# A nanobody at the surface of a RelE/ParE family toxin

Target, a type II toxin-antitoxin system RelE/ParE family toxin from Thomasclavelia ramosa: MYMEESKYKVVITDQANEDIENILDYIDRNFYNPDINEKLVSMLETQVKTLSLFPEINRVRLVRKERDIRVAMLMNYLICYYIDYEKNTVNIIRVFHELEDYEYKLVVH

Starting nanobody: QVQLQESGGGLVQAGGSLRLSCTASGRRISLFEVGWFRQAPGKEREFVATVYGSGDSTDYADSVKGRFTISRDNAKNTVYLQMNSLKPEDTAVYYCAAGGILPTTEPSDFDYWGQGTQVTVSS

The two are predicted to dock like this:
Amino acid sequence: MYMEESKYKVVITDQANEDIENILDYIDRNFYNPDINEKLVSMLETQVKTLSLFPEINRVRLVRKERDIRVAMLMNYLICYYIDYEKNTVNIIRVFHELEDYEYKLVVH
Amino acid sequence: QVQLQESGGGLVQAGGSLRLSCTASGRRISLFEVGWFRQAPGKEREFVATVYGSGDSTDYADSVKGRFTISRDNAKNTVYLQMNSLKPEDTAVYYCAAGGILPTTEPSDFDYWGQGTQVTVSS
Repeated sequence: MYMEESKYKVVITDQANEDIENILDYIDRNFYNPDINEKLVSMLETQVKTLSLFPEINRVRLVRKERDIRVAMLMNYLICYYIDYEKNTVNIIRVFHELEDYEYKLVVH
Repeated sequence: QVQLQESGGGLVQAGGSLRLSCTASGRRISLFEVGWFRQAPGKEREFVATVYGSGDSTDYADSVKGRFTISRDNAKNTVYLQMNSLKPEDTAVYYCAAGGILPTTEPSDFDYWGQGTQVTVSS
């Protein structure tokens, strides 16, 4: 049995929660298929679980305000996050569509 | 922002039943763990029950297991706590709380709280 040495609390900021809600609203209004929303929520749960155990699994993509920003995939969306080693938290700050220019759009703080 | 509103509290005789409701606004409850905590006078707030995840997984405090059932209706954005076989020691203010998508039983990990609803079980 493999024992995990550390576990991080995953915090989804208000802005990231709004991004997720807007994505789900868009899907609800445009595809009329609740299975897509259920799959997205299930995959989000899986990604959050993975990040809580292996927060460094995704490489650093850019630096903003001295924070190392990492990106995890969620279907065709990108979860932008950083690790706070002092608080043992993973902070999900934005969720963008993969075709958006997240490097241009990402503002920390 | 998530706002939680409890309802369904009241006075009930021992052995009776009560159903609490917690309706959320602002966010989909499918993105949260939603749980019930309770606090009796002079005691710390204690975990009662929670529902979480895409499969509606549940967890219960040992003191209520078999008597209480938590469920949720995502279409109504509402979580229910069905309380059966009530005992005087169940008397407390019951709070609905919402946390992250992963489960926890620690009150400090829940970011959003309702104002509470009183449940009083008389003998």

The nanobody began on a largely helical face of the toxin. Its CDR1 loop met target N17, I20, E21, L24, D25, D28 and V41, while CDR2 reached target S42 and E45. CDR3 covered target L44, E45, V48 and K49 and formed a salt bridge with K9, on a strand.

All structures and effects on binding described here came from calculation, with none measured in an experiment. Each mutant was built on and compared with the best design so far, called the reference. Every substitution was in the nanobody, and both chains are numbered sequentially, without an antibody scheme.

## The CDR loops on the helical face

The first mutant changed R to Y at position 28 and S to Q at position 30, both in CDR1. R28 had rested against target E21 and L24, made a backbone hydrogen bond to E21, and formed salt bridges with E21, D25 and D28. S30 had only grazed target V41. The pair was a large predicted loss for binding, and no reliable pose emerged. Tyrosine cannot offer this acidic cluster a positive charge, a plausible cause, although Q30 may have contributed.

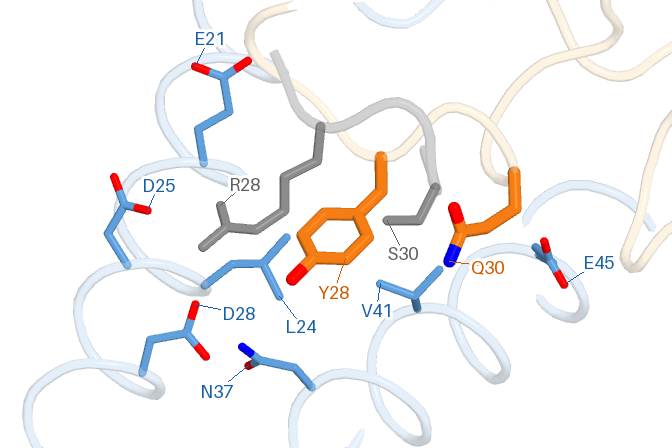
R to Y at 28 and S to Q at 30 near target E21, L24, D25, D28 and V41, with old side chains gray, new ones orange and target residues blue. Each close-up shows one of several predicted models, with close polar atoms joined by dashes; only those that persist from model to model count as bonds in the text.

Next came S to T at position 57, where the CDR2 serine had no lasting contact with the target. With this substitution, the modelled complex held together about as before. T57 made no lasting contact either, so its extra methyl group apparently had nothing to act on. The starting design remained the reference.

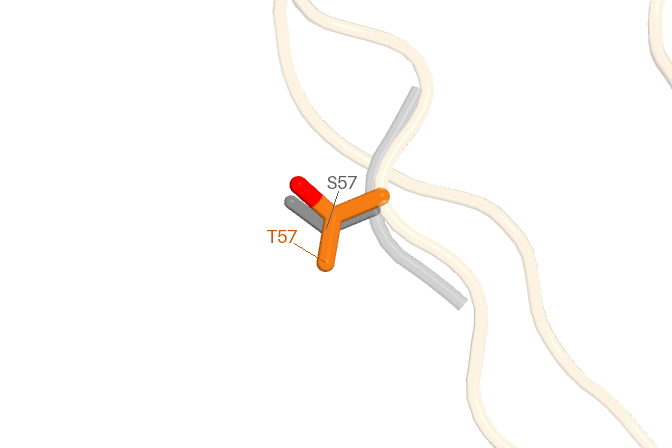
S to T at 57, with no target residue near enough to draw.

In CDR3, I to V at position 101 was paired with Y to L at position 112. I101 had lain against target L44, E45 and V48, and Y112 had brushed D14. Computationally, this mutant bound far less favorably than the reference. It could not be placed with confidence. Shortening a side chain in a hydrophobic patch seemed the likelier cause, but the pair could not establish that.

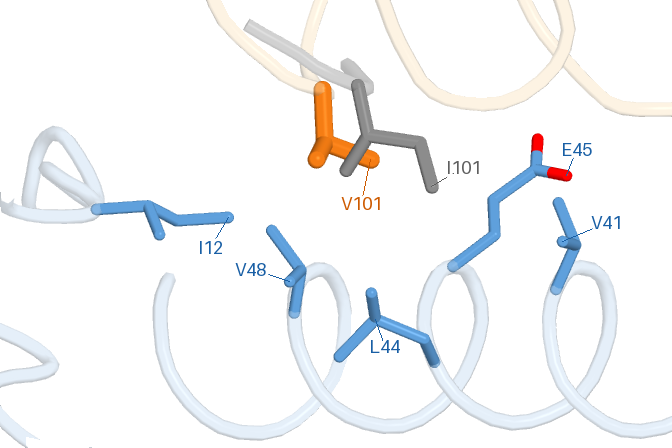
I to V at 101, beside target L44, E45 and V48.

Another mutant combined I to F at position 101 with L to S at position 102, whose leucine had met target V48 and K49. Against the reference, it was predicted to bind more weakly. F101 kept the isoleucine's partners, L44, E45 and V48, whereas S102 only skimmed V48. A small polar side chain probably left nonpolar surface uncovered, though a poorer fit of the ring could not be excluded.

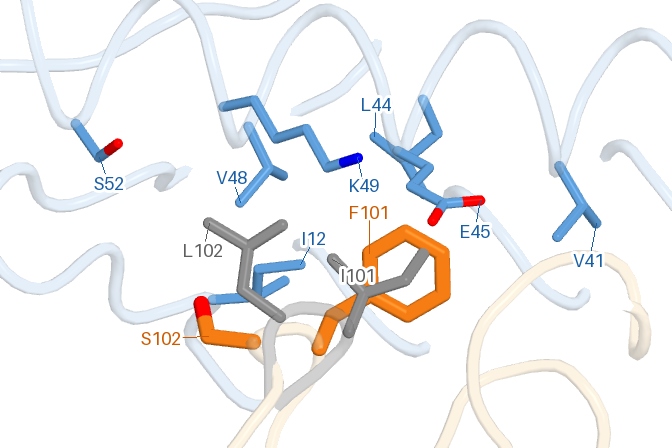
I to F at 101 and L to S at 102, near target L44, E45, V48 and K49.

R to Y at position 28 returned, now with S to A at position 30, again replacing the arginine at the acidic cluster and the serine near target V41. In the model, the binder appeared to hold the target much less tightly. Again there was no dependable pose. A similar result with either glutamine or alanine at 30 pointed toward the shared loss of R28.

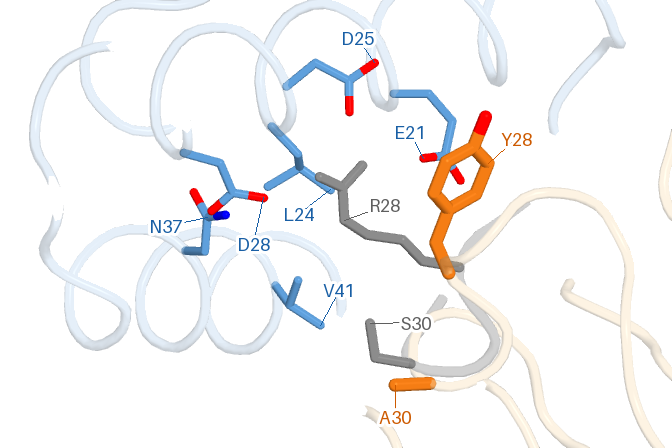
R to Y at 28 and S to A at 30, near target E21, D25, D28 and V41.

The next mutant carried S to W at position 54 and D to L at position 109. S54, in CDR2, had touched target S42 and hydrogen-bonded to E45 through both backbone and side chain. D109, in CDR3, had formed the salt bridge with target K9. Together the substitutions were a severe loss for computed binding, leaving the pose uncertain. Tryptophan may have crowded the helix, and leucine could not pair with lysine's charge, but their shares were unknown.

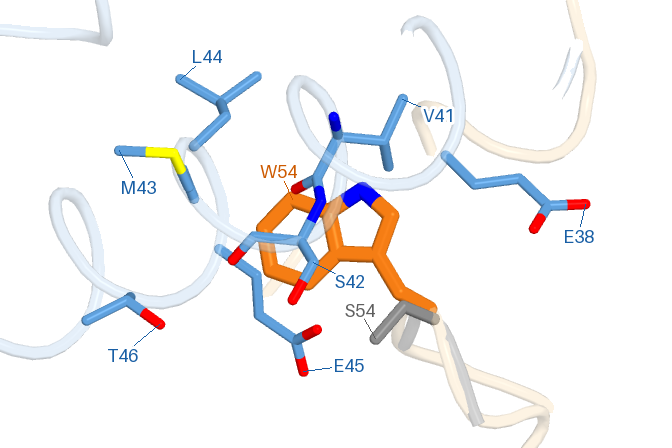
S to W at 54, beside target V41, S42 and E45.

I to V at position 101 was then made alone, shortening the side chain that lay on target L44, E45 and V48. Owing to this substitution, the predicted complex weakened sharply. No convincing pose was found, so valine was enough to produce the effect seen alongside L112. This arrangement seemed to depend on the reach of side chain 101, which the larger phenylalanine had preserved.

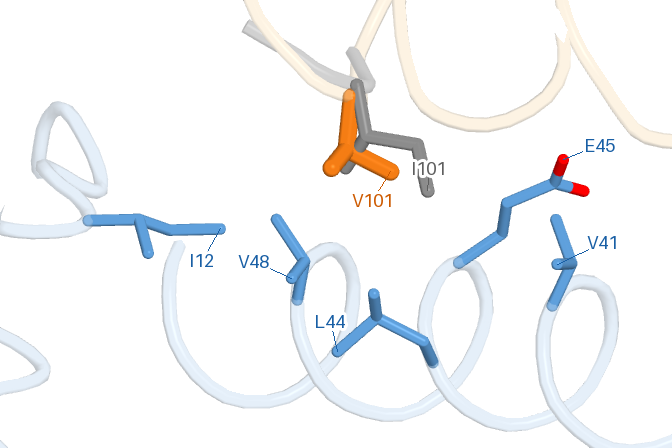
I to V at 101 alone, near target L44, E45 and V48.

S to G at position 54 came with S to E at position 108. The first serine had bonded to target E45 and touched S42, and the second, in CDR3, had lightly brushed K9. This mutant was computed to bind comparably to the reference, which stayed unchanged. G54 only grazed target E38, V41, S42 and E45, and E108 found no stable partner, while binder R28 gained a hydrogen bond to the backbone of target L24. The bonds from S54 thus looked dispensable or compensated in this pose.

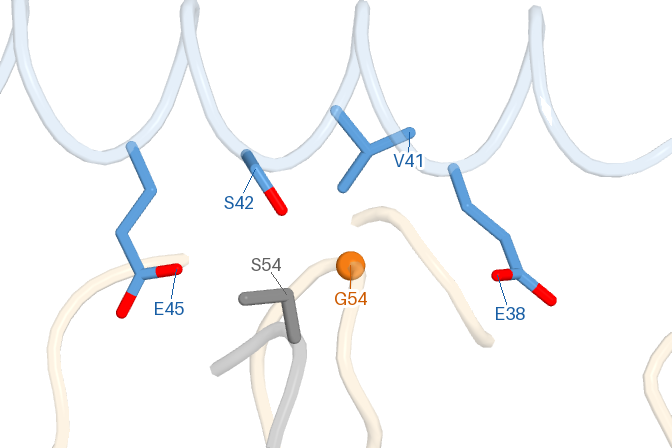
S to G at 54, near target E38, V41, S42 and E45.

R to L at position 27 was combined with Y to F at position 112. R27, in CDR1, had leaned on target N17 and E21, while Y112 lay at the margin near D14. Set against the reference, the mutant was predicted to bind far more weakly, and its placement was unreliable. R27 had shown no salt bridge, but its charge may still have suited the acidic surroundings. The missing hydroxyl at 112 could also have mattered.

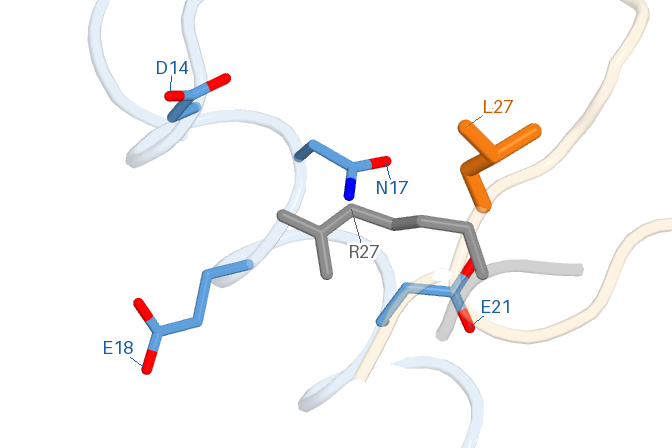
R to L at 27, near target D14, N17, E18 and E21.

Both CDR1 arginines were then replaced, by R to Y at position 27 and R to T at position 28. Between them they had engaged target N17, E21, L24, D25 and D28. With these substitutions, the modelled binder appeared to grip the target far less tightly. It settled into no trustworthy pose, consistent with this acidic helix favoring long, positively charged partners.

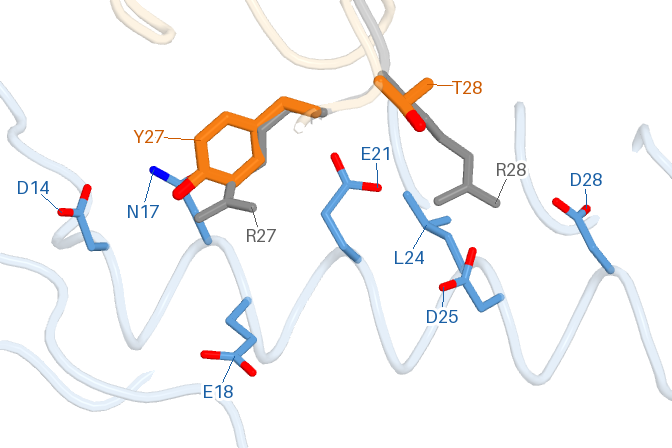
R to Y at 27 and R to T at 28, along target N17, E21, L24, D25 and D28.

## CDR2 and CDR3 around E45 and V48

S to T at position 57 reappeared with P to L at position 103, in CDR3. Neither original residue had kept a contact with the target. The pair was a predicted gain for binding, and this mutant became the reference.

The pose shifted. L103 settled on target V48, while T57 hydrogen-bonded to E45 through backbone and side chain and lay against K49. Binder Y52 now met target E45 and V48, and G100 made a backbone-to-backbone hydrogen bond with I12. Binder S54 left target S42, and I101 left L44 and E45. Since T57 alone had made no difference, L103 seemed necessary, by itself or in cooperation with it. Replacing proline may have freed the loop as well as adding hydrophobic reach.

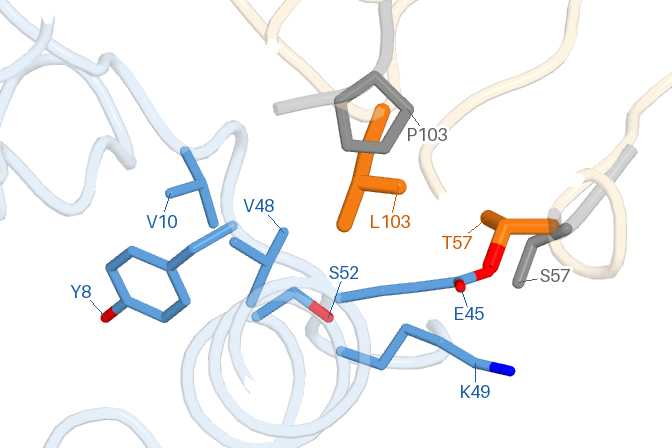
P to L at 103 and S to T at 57, near target V10, E45, V48 and K49.

On this background, R to H at position 27 was paired with Y to H at position 52. R27 now only skimmed target N17 and E21, whereas Y52, in CDR2, rested on E45 and V48. Owing to the pair, the computed complex weakened greatly, with no clear pose remaining. The smaller, more polar histidine probably covered V48 poorly, though the change at 27 was not separated from it.

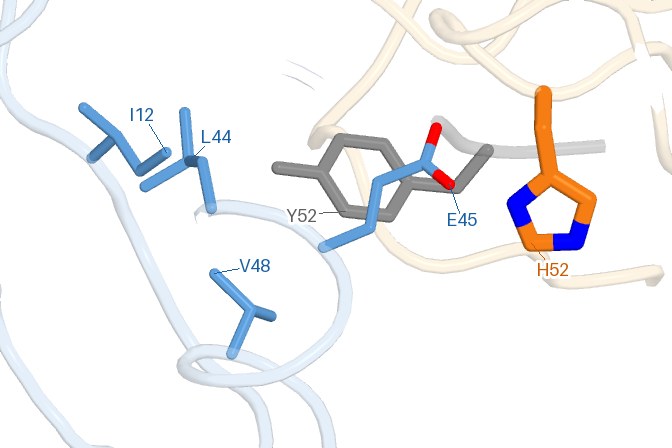
Y to H at 52, near target I12, L44, E45 and V48.

L to T at position 102 came with D to W at position 109. In the shifted pose, L102 had nestled among target V10, I12 and V48, its backbone hydrogen-bonded to that of V10. D109 had kept its salt bridge with K9. Computationally, the mutant bound much less favorably than the reference. Its pose was unresolved. Losing either the nonpolar bulk between strand and helix or the charge pair could have been responsible.

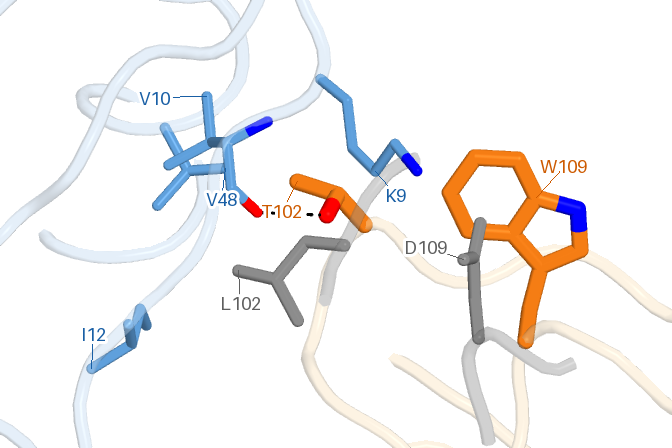
L to T at 102 and D to W at 109, near target K9, V10, I12 and V48.

The following mutant had Y to K at position 52 and S to G at position 54. The tyrosine had covered target E45 and V48, and the serine had hydrogen-bonded to E45. Relative to the reference, predicted binding was far weaker. K52 formed a salt bridge with E45 but no longer met V48, and G54 kept only a backbone bond to E45. The pose moved, returning binder I101 to target L44, E45 and V48 and breaking the hydrogen bonds from T57 to E45 and from G100 to I12. The new charge pair apparently could not make up for the lost arrangement.

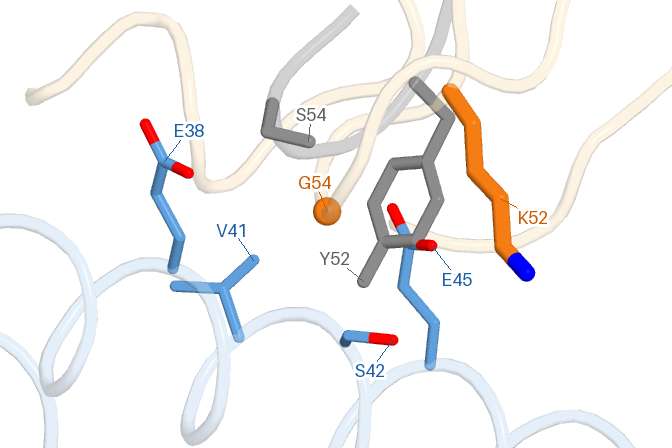
Y to K at 52 and S to G at 54, near target V41, S42 and E45.

Y to N at position 52 was made alone, removing the ring from target E45 and V48. With asparagine, the modelled binder appeared to bind much less tightly. N52 hydrogen-bonded to E45, but the pose shifted and the same T57 and G100 bonds were lost. New contacts from binder R28 to target L24, G53 to E45 and I101 to L44 did not compensate. Taken with histidine and lysine, this suggested that tyrosine's broad ring supported the pose in a way a polar link to E45 could not.

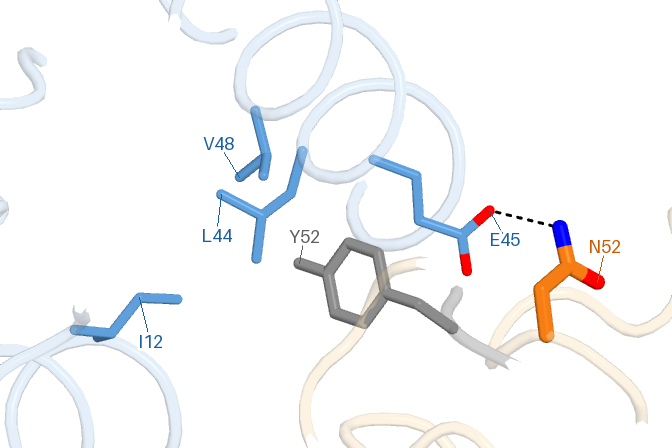
Y to N at 52, beside target L44, E45 and V48.

## The strand and its neighboring helices

G to A at position 100 altered the CDR3 residue whose backbone bonded to that of target I12. The substitution was a gain for predicted binding and joined T57 and L103 in the reference. A100 kept the backbone bond, and binder T57 added a hydrogen bond to target K49. The methyl group made no evident new contact, so it may instead have steadied the loop, alanine being less flexible than glycine.

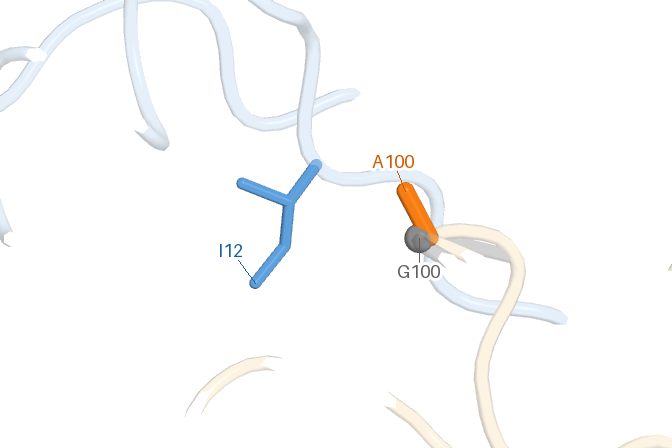
G to A at 100, beside target I12.

A to L at position 100 was then combined with I to T at position 101. A100 had bonded to the backbone of target I12, and I101 by now lay along the strand, against K9 and V11. Owing to these substitutions, the modelled complex strengthened, and both were carried forward.

L100 kept the backbone bond and added side-chain contact with target I12 and N17, while T101 still met K9 and V11. Binder D109 drew against target K9, and S30 left V41. Leucine plausibly filled space between strand and helix, and threonine suits strand-like backbones, but neither was tested alone. A shorter side chain at 101, costly as valine earlier, was perhaps acceptable because the position now faced a different surface.

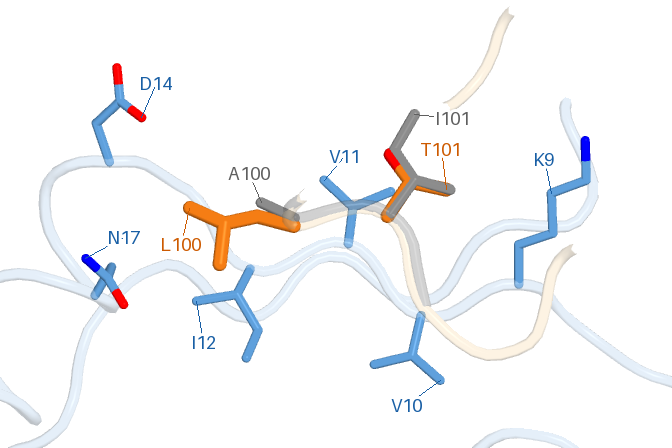
A to L at 100 and I to T at 101, near target K9, V11, I12 and N17.

In CDR2, G to W at position 53 was paired with T to D at position 57. G53 had just brushed target V41 and E45, while T57 had hydrogen-bonded to E45 and lain against E45 and K49. The mutant was computed to bind less favorably than the reference, and was not kept.

W53 spread over target I12, V41, L44 and E45, with a backbone bond to E45. D57 formed a salt bridge with K49 but gave up the bonds to E45. Binder R28 also lost its salt bridge with target D28, Y52 left V48, and L102 no longer rested on V10. The bulky ring may have displaced its neighbors, or aspartate may have been repelled by E45.

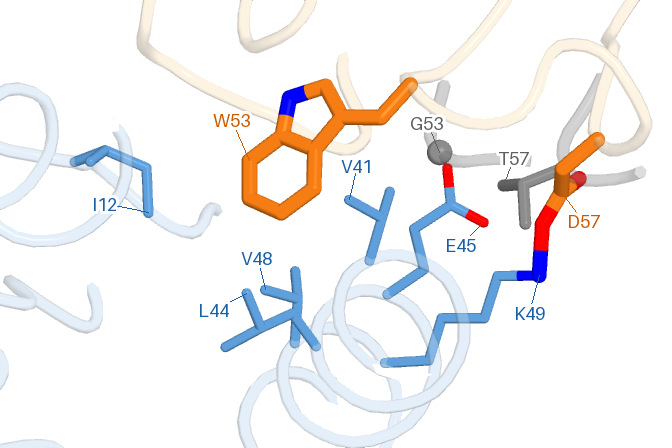
G to W at 53 and T to D at 57, near target I12, V41, L44, E45 and K49.

## The whole interface

The best design overall differed from the start by S to T at position 57, G to L at position 100, I to T at position 101 and P to L at position 103. It was predicted to bind far better than the starting nanobody, with a confidently modelled interface.

Final nanobody: QVQLQESGGGLVQAGGSLRLSCTASGRRISLFEVGWFRQAPGKEREFVATVYGSGDTTDYADSVKGRFTISRDNAKNTVYLQMNSLKPEDTAVYYCAAGLTLLTTEPSDFDYWGQGTQVTVSS

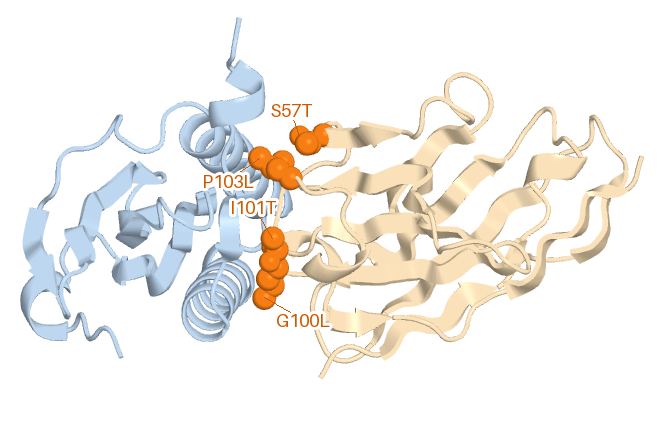
The whole final complex, with the target pale blue, the binder pale orange and side chains that differ from the start as orange spheres.

On the acidic helix, the predictions favored arginine at binder position 28, facing target E21, D25 and D28, with L31 against target I20, E21 and L24. Every mutant lacking R27 or R28 fared much worse, although each carried a second substitution.

On the other helix, they favored the ring of binder Y52 over target E45 and V48, with the small hydroxyl side chains of S54 and T57 bonding to E45. Target V48 was further covered by binder L102 and L103.

Along the strand, they favored backbone pairing from binder L100 to target I12 and from L102 to V10, with both leucines supplying nonpolar bulk. Binder T101 lay against target K9 and V11, while T104 and the negatively charged D109 flanked K9.

The predictions argued against removing positive charge from CDR1, or putting polar side chains such as asparagine or lysine at 52 and serine or threonine at 102. They also disfavored the mutants with tryptophan at 53 or 54 and those lacking aspartate at 109, though none of those changes was isolated. Above all, they favored preserving the pose that joined strand and helices, since new salt bridges or broader contact did not pay when established contacts were lost.